Student: What is the starting design, and how does it sit on its target?

The target, cyclic pyranopterin monophosphate synthase: MSAAAEPPGQAAGPLSHIDERGAAHMVDVTEKGATRRTAVAAGTFRTSAQVVALISTGGLPKGDALATARLAGIMAAKRTSELIPLCHQLALTGVDVDFTVGESDIDITATVRSTDRTGVEMEALTAVSVAGLTLFDMIKAVDPAARIDDVRVLRKEGGKTGTWVR

The starting binder: DEVYNLNEKDYPGNSKKARLTFDDDGKLKSKEQEFSNDDPDKAEAYAERKKKVVDQTVKDIQKIL

Backbone model:
């Protein structure tokens, strides 16, 4: 068995195992297409001017609220398949969680990138949602009426259907 | 490589832009950052606070990579 199935060692990439008969080893990668995928999602954390002032001045005792929410969104994007049962696990090449702070709200924008067979809009939506939950958790003692509004996909790029923009 | 942009615009008119690139081993490959603040009396303190936040974010991302 070992000597007969010997690796020819000359194939490159995913086809690295071509035996003496020229047969592909295990996976026919010619039928798989991975493309660059990008998705952008957004949502709005709505609260009070008092909370926004605390966030902007670093006045919260448990640390910087935006940095903590960003990290939570990044972690959530990478773990979306653990939360959304039909989502495939994807190798992400980038996760941006960005904030624009208004007078009594914070716009959250997540941009997720990968090279894979499926889009990343669910990862972007999950990042926004969990970033919003994290903001709520950090400020709920001050404003228990805060809410996360308008979570939606703004744009997705790549794949067979091309670009979609809201 | 994995790329993370850390952008925010704070009320009242502060901004932070940072871009972190990590290699496939989770090692920081590059860090680019820029801080802007419309209030000149607070600009230096804002930048110093946000630089510390970026440095902590590098460590936190490395733990999850």
């Amino acid at each position: 068995m070992s000597a007969a199935a010997e690796p020819p060692g000359q194939a490159a990439g995913p086809l690295s195992h071509i035996d003496e008969r020229g047969a592909a080893h295990m996976v026919d990668v010619t039928e798989k297409g991975a493309t660059r995928r990008t998705a952008v999602a957004a949502g709005t954390f709505r609260t009070s001017a008092q909370v926004v002032a605390l966030i902007s001045t670093g006045g919260l005792p448990k640390g910087d609220a935006l940095a903590t929410a960003r990290l939570a969104g990044i972690m959530a994007a990478k773990r979306t398949s653990e939360l959304i049962p039909l989502c495939h696990q994807l190798a992400l090449t980038g996760v941006d969680v960005d904030f624009t702070v208004g007078e009594s709200d914070i716009d959250i924008t997540a941009t997720v990138r990968s090279t894979d067979r499926t889009g990343v809009e669910m990862e972007a939506l999950t990042a926004v949602s969990v970033a919003g939950l994290t903001l709520f958790d950090m400020i709920k003692a001050v404003d228990p009426a805060a809410r996360i509004d308008d979570v939606r996909v703004l744009r997705k790029e790549g794949g067979k259907t091309g670009t979609w923009v809201r | 490589d994995e790329v993370y942009n850390l952008n925010e615009k704070d009320y009242p008119g502060n901004s932070k832009k940072a871009r972190l690139t990590f290699d496939d081993d989770g090692k920081l490959k590059s860090k680019e950052q820029e801080f802007s603040n419309d209030d000149p009396d607070k600009a230096e303190a804002y930048a110093e606070r946000k630089k510390k936040v970026v440095d902590q974010t590098v460590k936190d991302i490395q733990k999850i990579l």

Tutor: The binder's first strand pairs with the target strand running from Thr93 to Val101. Binder Tyr4 lies against target Ile74, Lys78 and Val95, while the binder's helix meets target Asp64, Leu71 and Met75. All structures and binding effects here are computed, not measured. The best design so far serves as the template for each trial.

Student: What does E8Q do in the first trial?

Tutor: It is predicted to diminish binding. Binder Glu8 forms a salt bridge with target Arg70 and touches Leu66 and Phe99. Neutral Gln8 keeps only Leu66, so losing the charge pair probably matters.

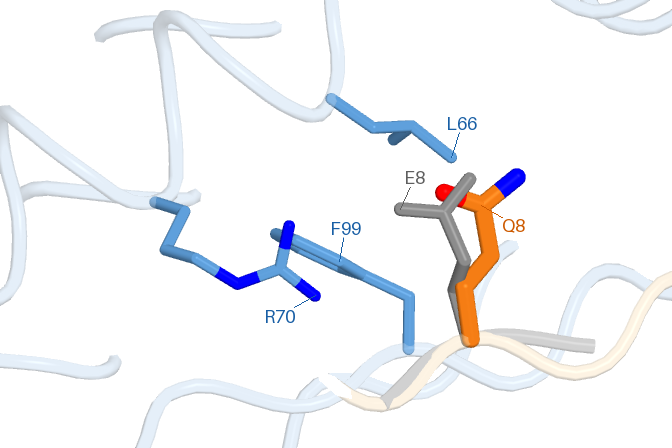
E8Q beside target Leu66, Arg70 and Phe99, with the old side chain gray, the new one orange and target residues blue. Each close-up shows one of several predicted models, with close polar atoms joined by dashes; a bond that most other predictions lack is treated as absent in the text.

Student: And E2D/N7D/K9M/Y11F?

Tutor: The set is predicted to be severely damaging, leaving no reliable placement. In the template, binder Glu2 pairs with target Lys78, Asn7 and Lys9 join the strands, and Tyr11 rests against target Val52 and Val101 to Glu103. No single substitution can be blamed.

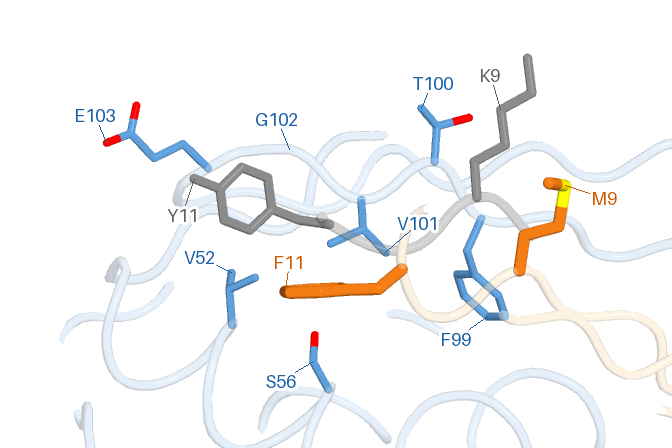
Y11F and K9M near target Val52, Ser56 and Phe99 to Glu103.

Student: What about Y4R?

Tutor: It is predicted to diminish binding sharply, and the binding mode becomes uncertain. Binder Tyr4 covers a largely hydrophobic patch and hydrogen-bonds to target Lys78. Arginine probably fits that patch poorly and brings a positive charge near the lysine.

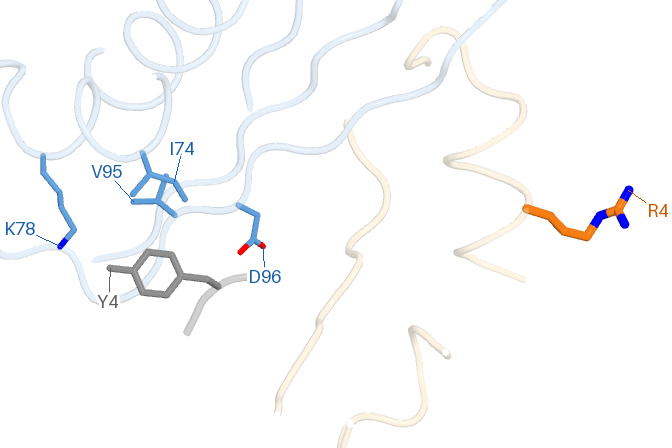
Y4R overlaid on the template's pose, with target Ile74, Lys78, Val95 and Asp96.

Student: How does E2L/N7Y/E8R/I64L fare?

Tutor: Heavy damage to binding is predicted, with no dependable arrangement. The set removes the binder glutamates that pair with target Lys78 and Arg70, and Arg8 might repel the latter. Binder Asn7 on the strand and Ile64 beside target Met75 also change, so the cause is unresolved.

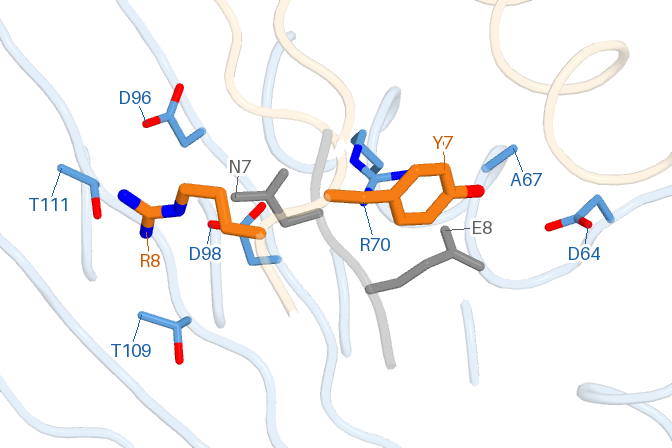
N7Y and E8R overlaid on the template's pose, near target Asp64, Arg70 and Asp98.

Student: What happens with L65F, at the binder's end?

Tutor: It is predicted to diminish binding greatly. Leu65 only grazes target Lys78, and Phe65 makes no lasting contact. Binder Val3, Tyr4 and Tyr11 lose contacts with target Arg113, Lys78 and Val101, respectively. The ring may shift the binder, though local contacts hardly explain so large an effect.

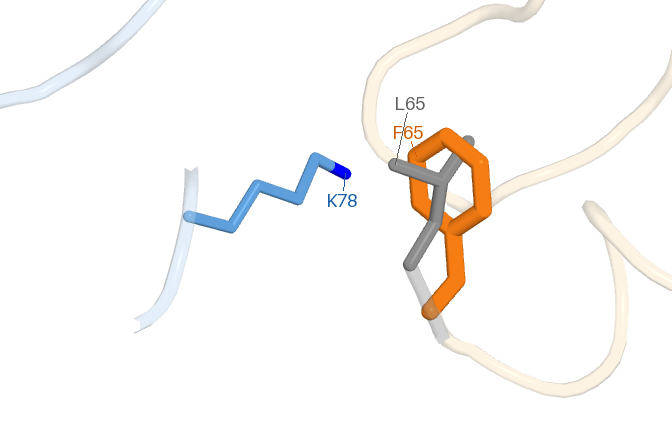
L65F beside target Lys78.

Student: And V3T/E8Q/F22Y/V53I?

Tutor: This is predicted to be very damaging, and the binder's position is unclear. Binder Val3 pairs with the backbone of target Thr93, Val53 touches target Asp64, and Phe22 has no stable target contact. E8Q removes a charge pair, but the four effects cannot be separated.

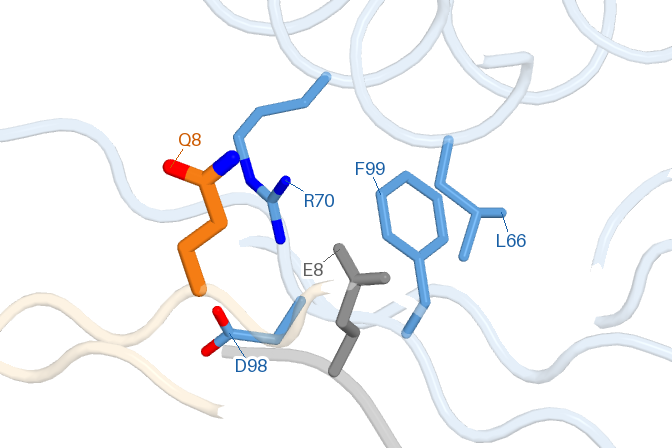
E8Q overlaid on the template's pose, with target Leu66, Arg70, Asp98 and Phe99.

Student: What about D10A?

Tutor: It is predicted to be tolerated, with little change. Binder Asp10 only brushes target Ser56, Leu66 and Val101, and Ala10 still brushes Val101. The carboxylate seems to contribute little. The template remains the starting design.

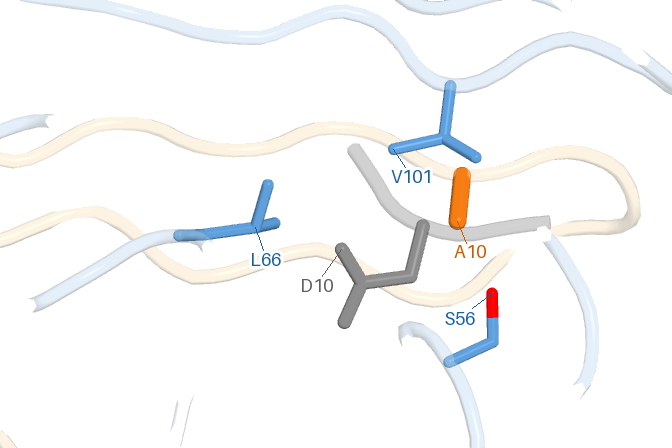
D10A near target Ser56, Leu66 and Val101.

Student: What does K9V do?

Tutor: It is predicted to boost binding, and it joins the template. Both lysine and valine make backbone hydrogen bonds with target Phe99 and Val101. Valine is branched near the backbone and favors strands, so it may steady that pairing. Binder Arg49 also gains contact with target Gly58, although binder Glu8 now sits near the like-charged target Asp64.

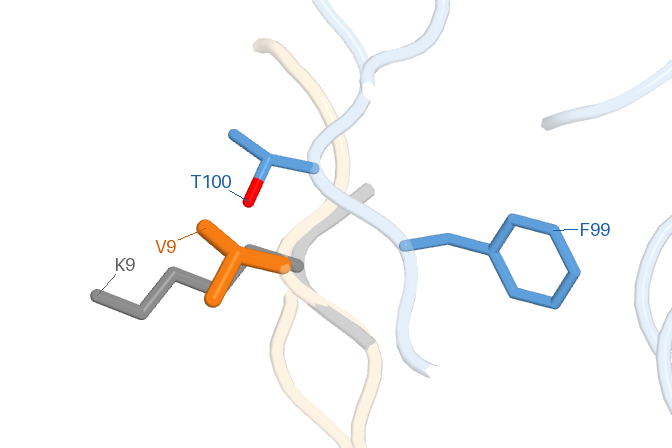
K9V beside target Phe99 and Thr100.

Student: How about D1M/N5Y/N7F/D60E?

Tutor: The combination is predicted to diminish binding drastically, and no convincing complex emerges. Binder Asp1 skims target Thr93, Asp60 touches target Leu71, and Asn5 and Asn7 lie against target Asp96 and Asp98. Aromatic rings may suit those acidic neighbors poorly, but this trial doesn't isolate them.

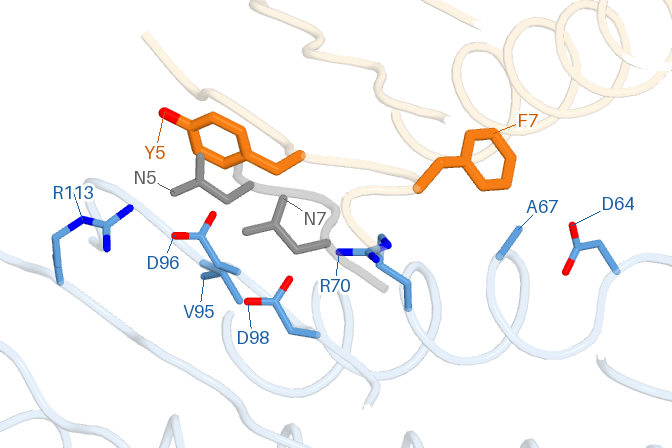
N5Y and N7F near target Arg70, Asp96, Asp98 and Arg113.

Student: And V3L/N5E/E8N/R49Q?

Tutor: A large loss of binding is predicted, with no trustworthy placement. The binder gives up the charges that pair with target Arg70 and Asp64. Binder Glu5 could also repel target Asp96, and Leu3 favors strands less than valine. Any of these might contribute.

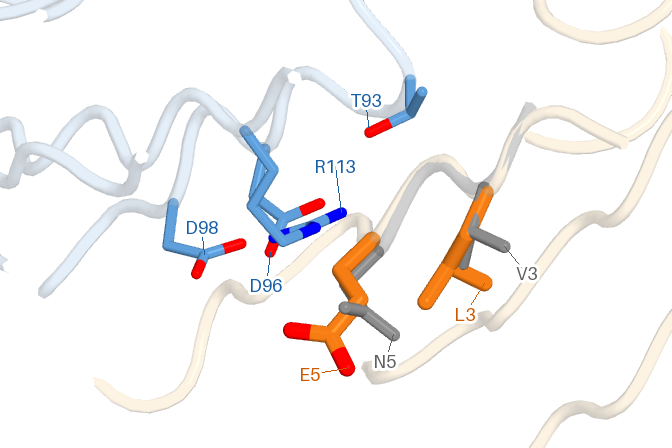
N5E and V3L overlaid on the template's pose, with target Thr93, Asp96, Asp98 and Arg113.

Student: What does E8Q do now that the template has Val9?

Tutor: It is predicted to be damaging here too. Binder Gln8 avoids the like-charge encounter with target Asp64 and keeps Leu66, but loses the Arg70 salt bridge. The binder's helix also loses contacts with target Gly58 and Asp64. The relief apparently doesn't cover the cost.

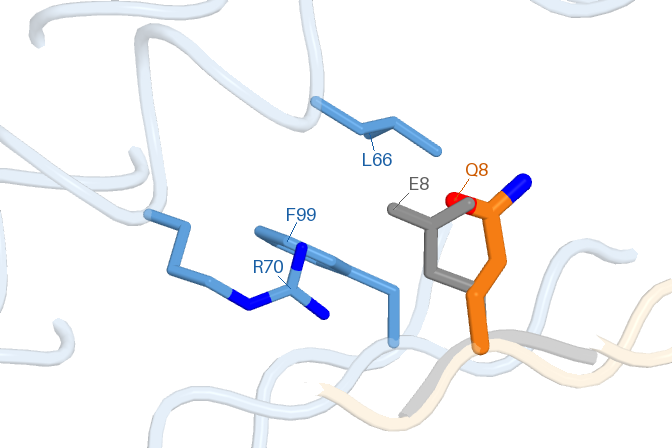
E8Q with target Leu66, Arg70 and Phe99.

Student: What about K16M, on the binder's second strand?

Tutor: It is predicted to be advantageous and is carried forward. Binder Lys16 holds a positive charge near target Arg70, whereas neutral Met16 just grazes it, which probably relieves repulsion. Binder Glu8 gains close contact with Arg70, Val9 reaches target Thr100, and Tyr11 gains a backbone hydrogen bond to target Ser56.

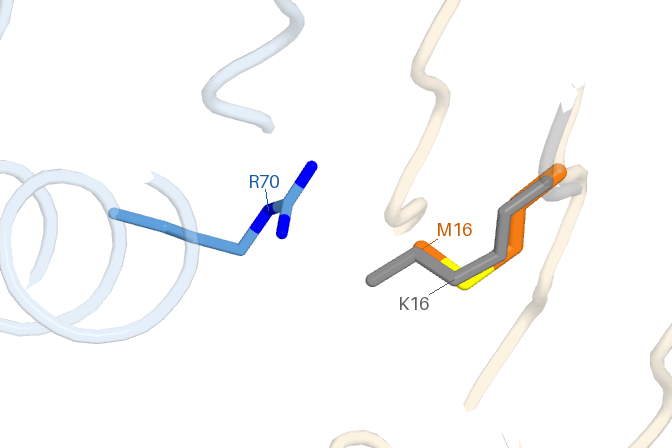
K16M beside target Arg70.

Student: And V9P?

Tutor: It is predicted to diminish binding steeply. Binder Pro9 touches target Phe99, but the backbone hydrogen bonds to Phe99 and Val101 disappear, as does the Thr100 contact. Proline lacks an amide hydrogen and distorts strands, which likely breaks the pairing.

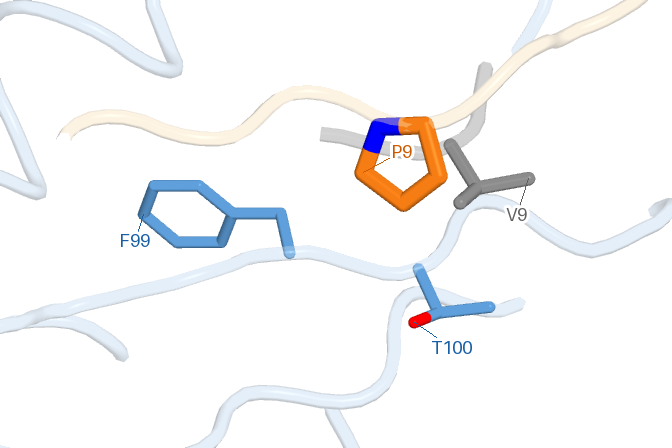
V9P beside target Phe99 and Thr100.

Student: How does E8Q/P12K/R49Y/V53I turn out?

Tutor: Together they are predicted to boost binding, and all four enter the template. This time binder Gln8 hydrogen-bonds to target Arg70 while touching Leu66 and Phe99. Binder Tyr49 hydrogen-bonds to target Asp64, replacing arginine's salt bridge, and Ile53 touches Asp64 as valine did. Binder position 12 has no persistent target contact either way.

No substitution earns the credit alone. Glutamine's new hydrogen bond may make it acceptable here, or the others may outweigh its cost.

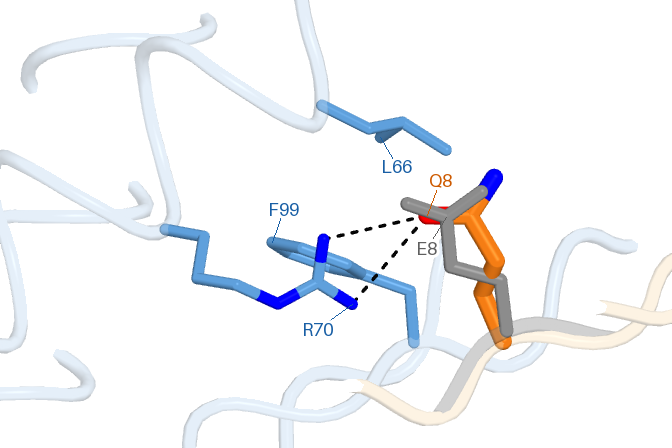
E8Q among target Leu66, Arg70 and Phe99.

Student: What about N5V/L6F/V9A/I64L?

Tutor: That set is predicted to be damaging. Binder Val5 keeps the backbone hydrogen bond to target Asp96 but loses asparagine's additional one, and Ala9 stays paired but loses target Thr100. Binder Phe6 still meets target Arg70, while Leu64 touches target Lys78 as well as Met75. The lost contacts are plausible causes, though neither is isolated.

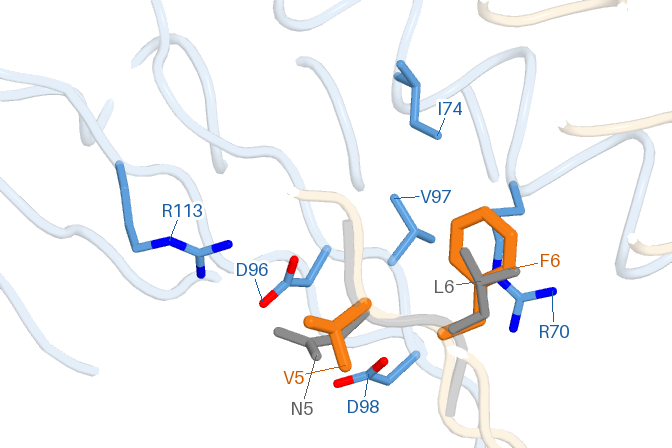
N5V and L6F near target Arg70, Ile74, Asp96 and Arg113.

Student: And N5F?

Tutor: It is predicted to diminish binding strongly. Binder Phe5 retains the backbone hydrogen bond to target Asp96, but its ring cannot replace asparagine's side-chain bond. Binder Gln8 also loses target Arg70 and Phe99, and Tyr4 loses its snug fit against target Lys78. A small polar residue seems to suit this spot better.

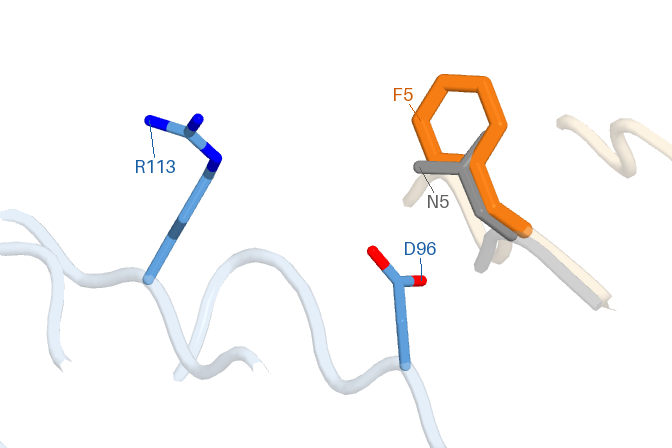
N5F beside target Asp96 and Arg113.

Student: Which design comes out best overall?

Tutor: The one carrying E8Q/K9V/P12K/K16M/R49Y/V53I. It is predicted to bind far better than the start, with a confidently modelled interface.

Its sequence: DEVYNLNQVDYKGNSMKARLTFDDDGKLKSKEQEFSNDDPDKAEAYAEYKKKIVDQTVKDIQKIL

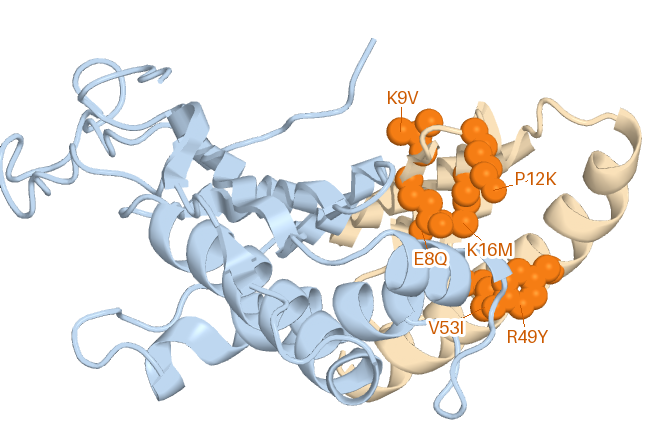
The whole final complex, with the target pale blue, the binder pale orange and side chains that differ from the start as orange spheres.

Student: So what does this target want from a binder?

Tutor: The predictions favor an unbroken strand paired along target Thr93 to Val101, with valine at binder position 9. They favor binder Tyr4 against target Ile74, Lys78 and Val95, and binder Asn5 hydrogen-bonded to target Asp96. Target Arg70 suits a polar partner at binder position 8, either glutamate or a glutamine able to bond with it, and a neutral residue at position 16.

The best design also keeps binder Glu2 by target Lys78, Asn7 by target Asp98 and Tyr11 by target Gly102, while its helix offers a hydrogen bond to target Asp64 and isoleucines to target Ile74 and Met75. Those preferences are less certain, since none is tested alone. On the binder, the predictions argue against proline at 9, arginine at 4, phenylalanine at 5 or 65, and positive charge near target Arg70.